Interviewer: The target is Sm-like protein LSM8 from Arabidopsis thaliana, and the binder is a nanobody, with each chain numbered sequentially.

Target: MAATTGLETLVDQIISVITNDGRNIVGVLKGFDQATNIILDESHERVFSTKEGVQQHVLGLYIIRGDNIGVIGELDEELDASLDFSKLRAHPLKPVVH

Starting binder: QVQLVESGGGLVQPGGSLRLSCAASGFSISGYYMTWVRQAPGKGPEWIADIYGERITDRDDSTKGRFTISRDNAKNTLYLQMTSLKPEDTALYYCTARKVRSSPSDPGLDYRGPGTQVTVSS

Predicted complex (target, then binder):
């Protein structure tokens, strides 16, 4: 049977990335390399705070270096569409210490 | 001067092969997301394949296994190898280059060439 890499199956899917410096970046996975650098298109950053709703900052075609990737996951579009970002509150993530 | 120039098109019989080239000048393609696109008369653009670094993604529906994208960073050139050509492959073929941003402050830069005509006819 053929082995499946995690990133191969995610190409052309909307993914959510948590970076080691604490950013949440969402976009369509367009490519990656052997160092796990990834290219997202139609991407944006989601910024969480305790005082206002989730802010979304447009990034477009954007690279995330492999050494800055903490978590990658496929976005659950149905659940995501049900969220009201104007009401969500959360503490910002702190940078990941390795 | 920034420029993308395609070449290698022409008239070919069904079943034939062509290799298209897209030569870039004024910038290095190694930092760009490169794409081959075709457009037949009266139709919208069709994205054929793209490449960034060593990762290749293709739009396999209509060209299923017949077209192969590649690039040579030393020659600053993108290629499209086409085989088993069919009349429905007749179109203007052009390349695009989109700068990949690594910071929110990086500018978005997009380039495209004038294209090269491929005509498949018996």
């Amino acid at each position: 049977m053929a082995a499946t890499t995690g990133l191969e199956t995610l190409v052309d899917q909307i993914i959510s990335v948590i970076t080691n410096d604490g950013r949440n970046i969402v976009g369509v996975l367009k490519g990656f390399d052997q160092a796990t650098n990834i290219i997202l298109d139609e991407s944006h950053e989601r910024v969480f705070s305790t005082k206002e709703g989730v802010q979304q900052h447009v990034l477009g075609l954007y690279i995330i270096r492999g050494d800055n990737i903490g978590v990658i996951g496929e976005l659950d579009e149905e659940l995501d569409a049900s969220l009201d970002f104007s009401k969500l509150r959360a503490h910002p993530l702190k940078p990941v210490v390795h | 001067q920034v420029q993308l120039v395609e070449s290698g098109g022409g008239l070919v019989q069904p079943g034939g092969s062509l290799r298209l080239s897209c030569a870039a000048s004024g910038f290095s393609i190694s930092g760009y997301y490169m794409t081959w696109v075709r457009q037949a008369p009266g139709k919208g653009p069709e994205w054929i394949a793209d490449i960034y670094g060593e990762r290749i993604t293709d739009r396999d529906d209509s060209t299923k296994g017949r077209f192969t994208i590649s690039r040579d960073n030393a020659k600053n050139t993108l290629y499209l190898q086409m085989t088993s050509l069919k009349p429905e492959d007749t179109a203007l073929y052009y390349c695009t280059a989109r700068k990949v941003r690594s910071s929110p402050s990086d500018p978005g830069l997009d380039y495209r060439g004038p294209g090269t005509q491929v005509t498949v006819s018996s």

Where is the site?

Designer: It lies mostly on strands, where the target's I39, L59, L61, Y62 and I63 sit alongside charged D12, K30, D33 and D41. Every structure and outcome here is computed, not measured.

Interviewer: Call the best design so far the parent. How would R98I+S103R fare against it?

Designer: Far worse, by prediction. In CDR3, R98 forms a salt bridge with target D41 and rests on L61, while S103 only grazes the target. Isoleucine cannot keep that bridge, which may explain why no reliable pose emerges.

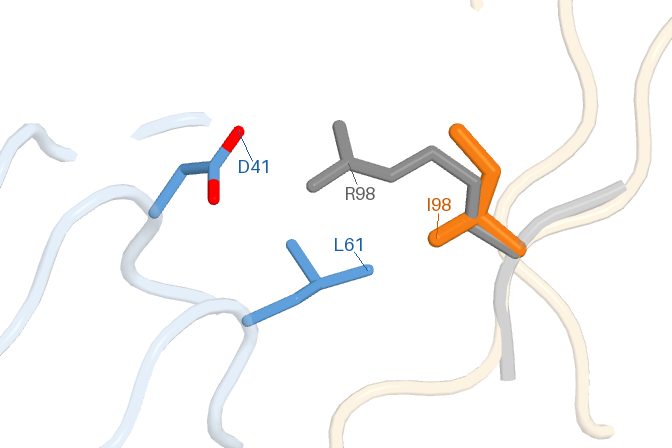
R98I overlaid on the parent's pose near target D41 and L61, with the old side chain gray, the new orange and target residues blue. Throughout, dashed lines are the polar contacts of just the one model drawn; a bond that most other predictions lack is treated as absent in the text.

Interviewer: If we make K99R+V100L, do we lose affinity?

Designer: Yes, predicted affinity falls sharply. CDR3's K99 is peripheral, but V100 nestles among target I39, L61, Y62 and I63. The mutant has no convincing placement, perhaps because leucine is too bulky there.

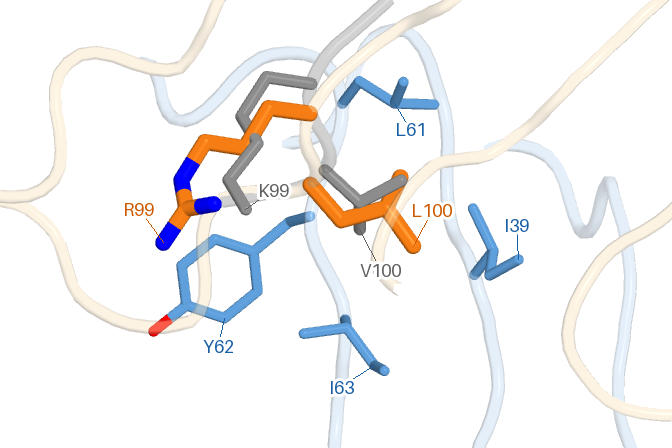
K99R+V100L with target I39, L61, Y62 and I63.

Interviewer: Is R101K+S102A affinity-enhancing, affinity-reducing or neutral?

Designer: Strongly affinity-reducing in the model, with an uncertain pose. CDR3's R101 pairs backbone to backbone with target L61 and I63 and hydrogen-bonds to L59's backbone. Binder S102 makes a backbone hydrogen bond to target Y62. Either mutation could unsettle this arrangement.

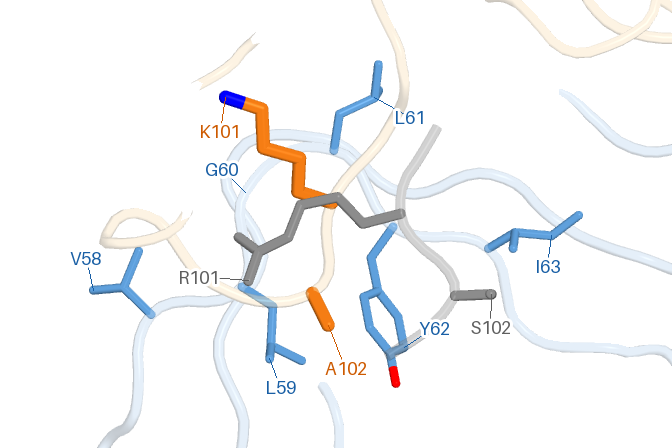
R101K+S102A overlaid on the parent's pose beside target V58 through I63.

Interviewer: How does Y33E+E54S compare with the parent?

Designer: It is expected to underperform badly. CDR1's Y33 lies against target K30 and L61, whereas CDR2's E54 hardly reaches the target. No dependable pose remains, plausibly because glutamate suits that packing poorly.

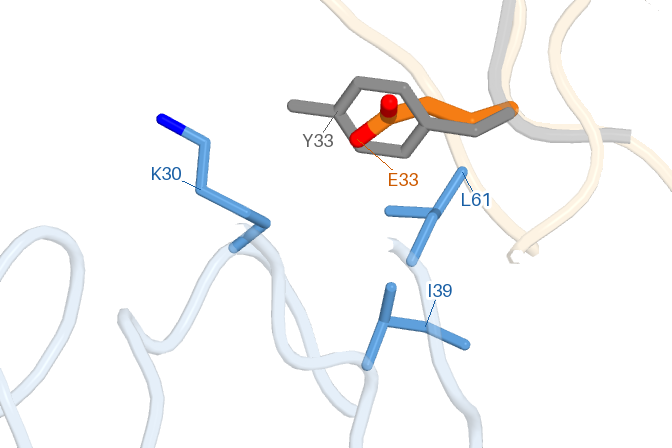
Y33E overlaid on the parent's pose near target K30, I39 and L61.

Interviewer: T57V+R98G: good or bad for binding?

Designer: Bad; predicted binding drops. CDR2's T57 only brushes target K30, so the lost bridge from binder R98 to target D41 is the likelier cause, though the mutant's pose is unresolved.

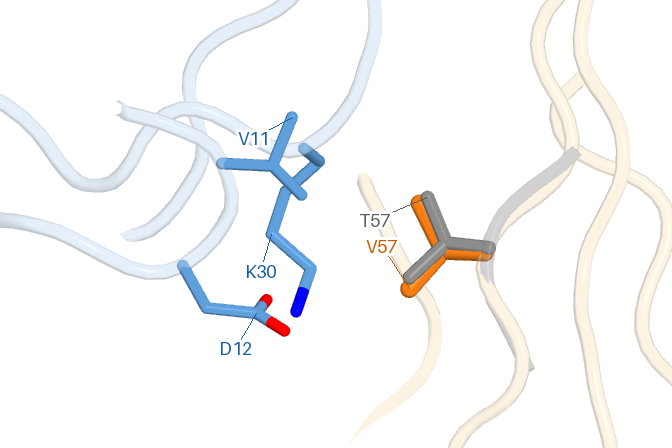
T57V overlaid on the parent's pose near target V11, D12 and K30.

Interviewer: If I introduce Y52F+R55G, does binding go down?

Designer: No, it holds about steady in the model, and the parent stays. In CDR2, F52 covers target I39 and I63 as tyrosine does, suggesting the hydroxyl is dispensable. G55 gives up arginine's salt bridge to target E8 and most packing against G31 and F32, apparently at little net cost.

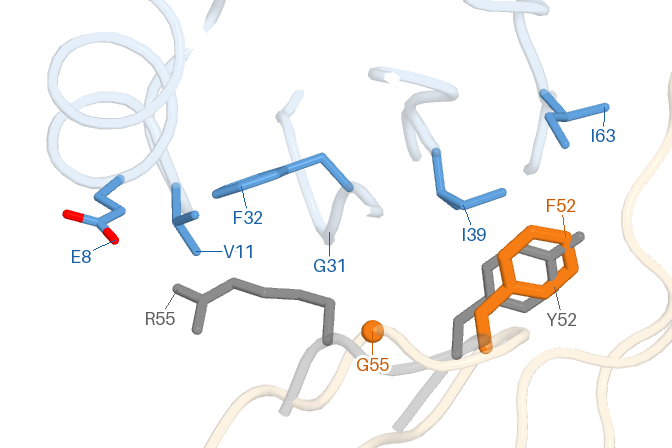
Y52F+R55G with target E8, G31, F32, I39 and I63.

Interviewer: Were the binder to carry R55I+R101K, how would it fare?

Designer: Better, by prediction, so it becomes the parent. I55 loses the bridge to target E8 but packs across G31, F32, D33 and I39, which may favor a nonpolar side chain. K101 keeps arginine's hydrogen bonds, pointing to S102A as the earlier problem. Binder R59 also gains a hydrogen bond to target K30's backbone, while binder V100 loses its packing against target I39.

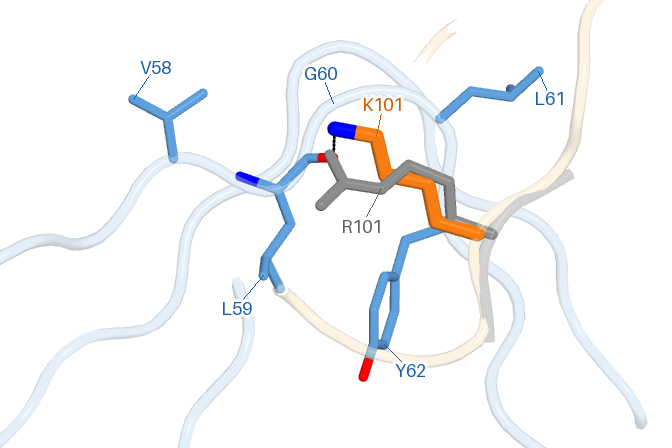
R101K beside target V58 through Y62.

Interviewer: Do we lose affinity with R59A+V100L?

Designer: Yes, the predicted loss is large, with no trustworthy pose. CDR2's R59 forms a salt bridge with target D12, which alanine cannot. Binder V100, against target L61 and I63, is enlarged again too, so either could be responsible.

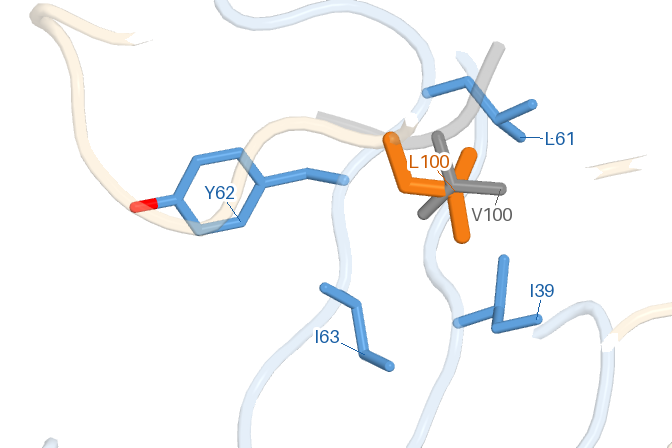
V100L with target I39, L61, Y62 and I63.

Interviewer: How would you classify Y33A+S103G?

Designer: As strongly affinity-reducing in the model. Binder Y33 now contacts target K30, I39 and L61, and alanine probably leaves a gap. Glycine might also loosen CDR3, but no reliable pose shows either effect.

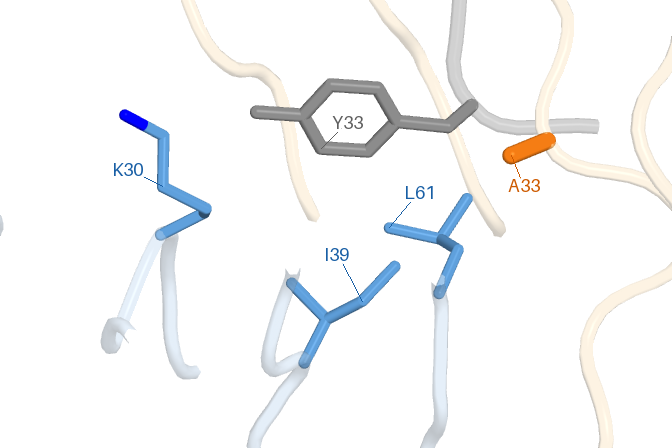
Y33A with target K30, I39 and L61.

Interviewer: Evaluate V100I+S102G against the parent.

Designer: It is predicted to fall far short, without a settled pose. Isoleucine may crowd target L61 and I63, while glycine may make the backbone that bonds to target Y62 too flexible.

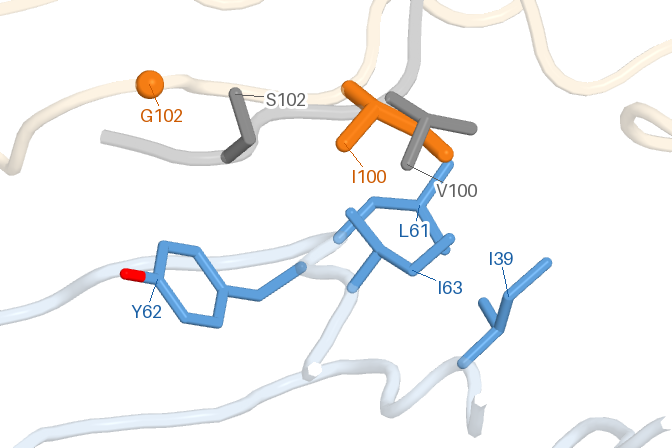
V100I+S102G with target I39, L61, Y62 and I63.

Interviewer: Y33R+K101R: good idea or bad?

Designer: Bad; modelled binding drops steeply and the pose is unclear. Arginine at binder position 101 makes the same hydrogen bonds in the starting design, so suspicion falls on R33, which would bring positive charge beside target K30.

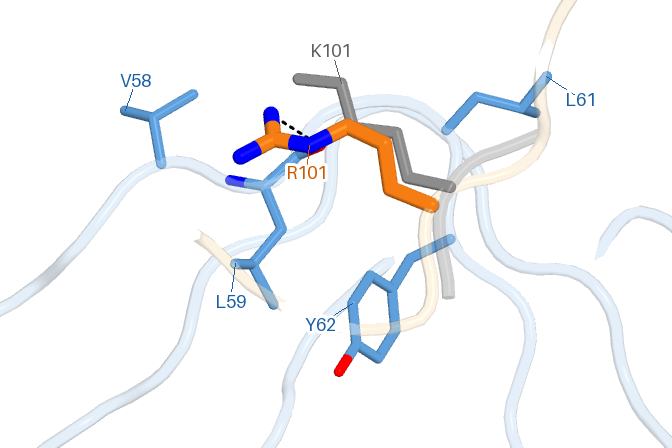
K101R with target V58, L59, L61 and Y62.

Interviewer: Does binding go down with I55T+K101G?

Designer: Yes, heavily, by prediction, and the mutant cannot be placed reliably. Threonine offers less nonpolar surface to target F32 and I39. Glycine removes lysine's packing against target Y62 and may weaken the backbone pairing.

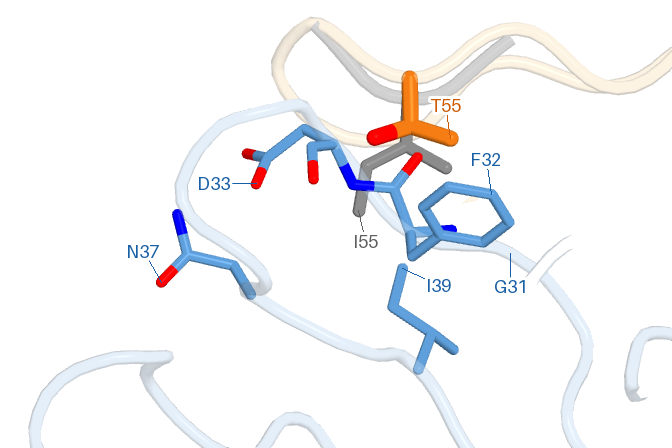
I55T overlaid on the parent's pose near target G31, F32, D33, N37 and I39.

Interviewer: How would a binder carrying T57E+R59H fare?

Designer: About level in the model, so the parent stays. Both positions lose hydrogen bonds to target K30's backbone, the bridge to target D12 goes, and binder E57 sits near that like-charged aspartate. Binder Y33 also slips off target K30. The contacts don't explain this tolerance, though removing R59's charge from beside that lysine may compensate.

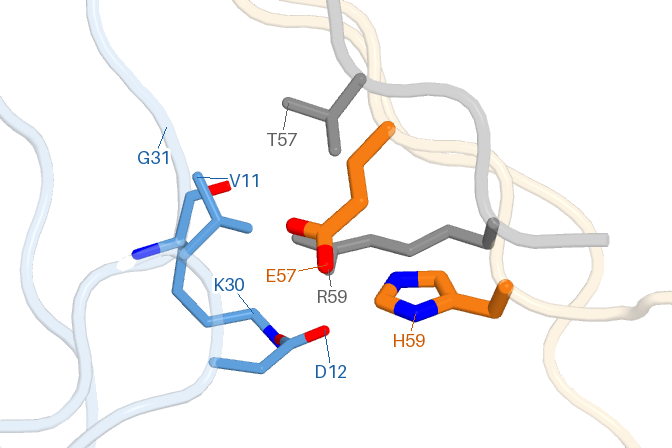
T57E+R59H with target V11, D12, K30 and G31.

Interviewer: If we make I55N+K101W, does affinity suffer?

Designer: Yes, computed affinity plunges, leaving no credible pose. Asparagine puts a polar group where isoleucine meets target F32 and I39, and tryptophan may be too large beside target L59 and Y62.

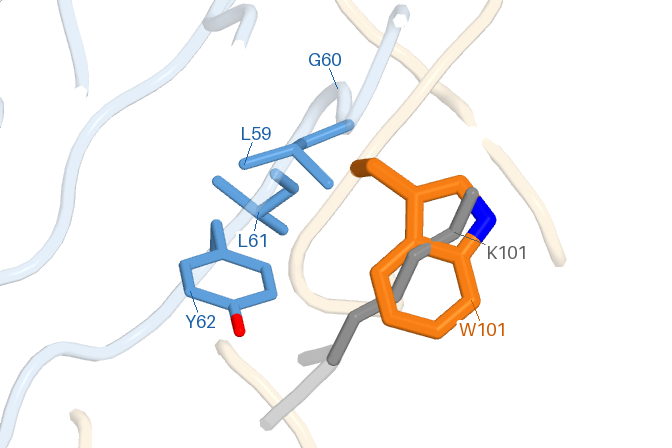
K101W overlaid on the parent's pose beside target L59 through Y62.

Interviewer: Classify I55L+R98Y: enhancing, reducing or neutral?

Designer: Greatly reducing, by prediction, with a doubtful pose. Leucine keeps binder position 55 nonpolar but changes its shape. Tyrosine cannot replace the salt bridge from R98 to target D41, which seems the likelier cost.

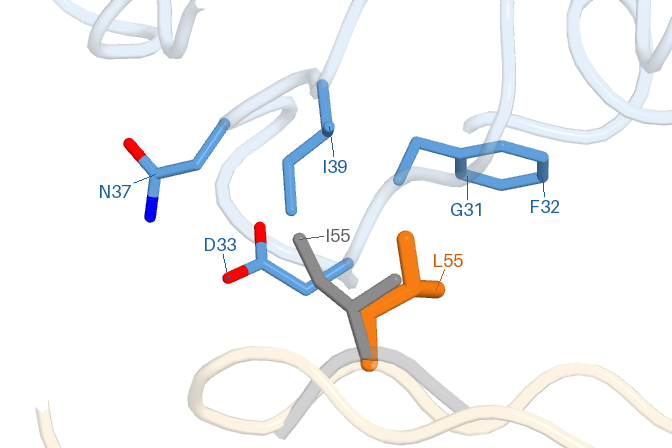
I55L overlaid on the parent's pose near target G31, F32, D33, N37 and I39.

Interviewer: How does S103N+G108E compare with the parent?

Designer: It is predicted to outperform it, and both CDR3 mutations carry forward. N103 only skims target Y62, as serine does, and binder E108 just reaches target L59, where glycine has no stable contact. Such light contacts don't explain the gain.

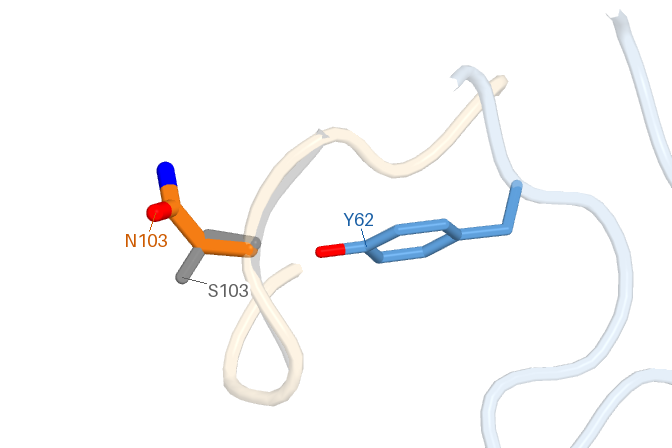
S103N beside target Y62.

Interviewer: R59I+V100D: good or bad for binding?

Designer: Bad; expected binding falls a long way, and no clear pose survives. Aspartate would bury a charge against target L61 and I63, while isoleucine forfeits the bridge to target D12.

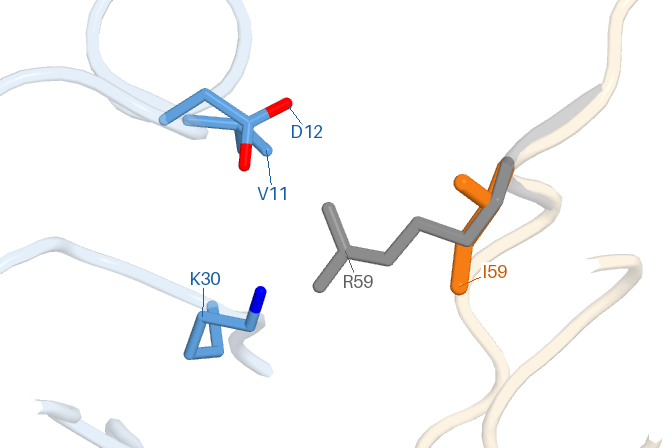
R59I overlaid on the parent's pose near target V11, D12 and K30.

Interviewer: If I introduce Y33L+E54K, does binding drop?

Designer: No, predicted binding rises, making this the parent. L33 still packs against target K30 and L61, though not I39, so a ring seems unnecessary. K54 removes a negative charge near target D33, plausibly easing repulsion, although binder R98 now lies near the like-charged target K30. Neither mutation can take sole credit.

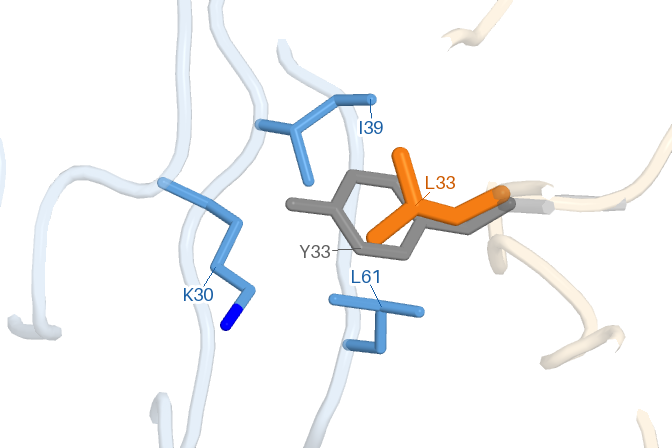
Y33L with target K30, I39 and L61.

Interviewer: Were the binder to carry S102G+N103S, how would it fare?

Designer: Far worse, in the model. G102 loses the backbone hydrogen bond to target Y62, and neither mutated residue keeps a stable contact. Earlier parents carry S103, so glycine's flexibility is the stronger suspect, though the reversion may contribute.

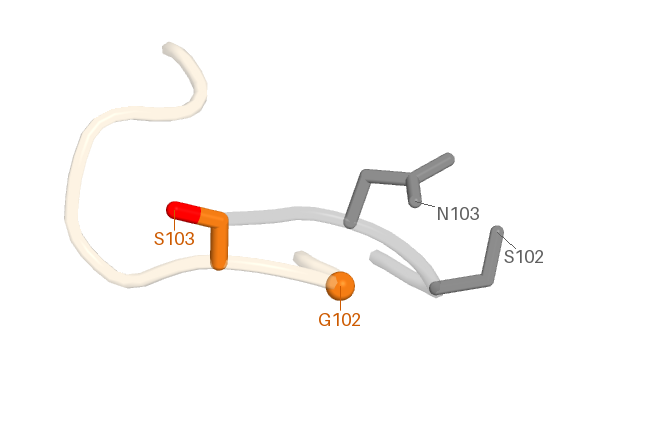
S102G+N103S, with the parent overlaid on the mutant's pose.

Interviewer: Which design ranks best overall?

Designer: The one carrying Y33L+E54K+R55I+R101K+S103N+G108E. It is predicted to bind far better than the start, with a confidently modelled interface.

Its sequence is: QVQLVESGGGLVQPGGSLRLSCAASGFSISGYLMTWVRQAPGKGPEWIADIYGKIITDRDDSTKGRFTISRDNAKNTLYLQMTSLKPEDTALYYCTARKVKSNPSDPELDYRGPGTQVTVSS

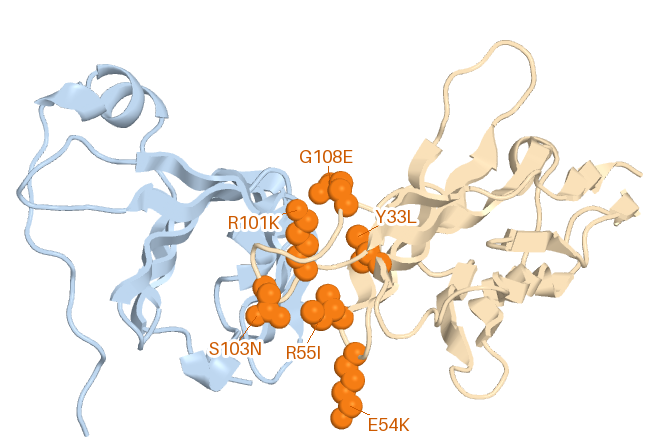
The final complex, with the target pale blue, the binder pale orange and side chains that differ from the start as orange spheres.

Interviewer: What does this target want from a binder?

Designer: Mutations come in pairs here, so individual preferences are inferred. The predictions favor a CDR3 whose backbone pairs with target L61 and I63, using lysine or arginine at binder position 101. Around it, they favor R98 to bridge to target D41, a compact valine at 100 for the hydrophobic patch, and serine at 102 for the backbone bond to target Y62.

Elsewhere on the binder, they favor leucine or tyrosine at 33, an aromatic ring at 52 against target I39 and I63, and isoleucine at 55 over target F32 and I39. Binder K54, N103 and E108 accompany gains despite little contact, and positions 57 and 59 tolerate some change.

They disfavor replacing R98, enlarging or charging position 100, glycine or tryptophan at 101, glycine or alanine at 102, and a tiny or charged side chain at 33.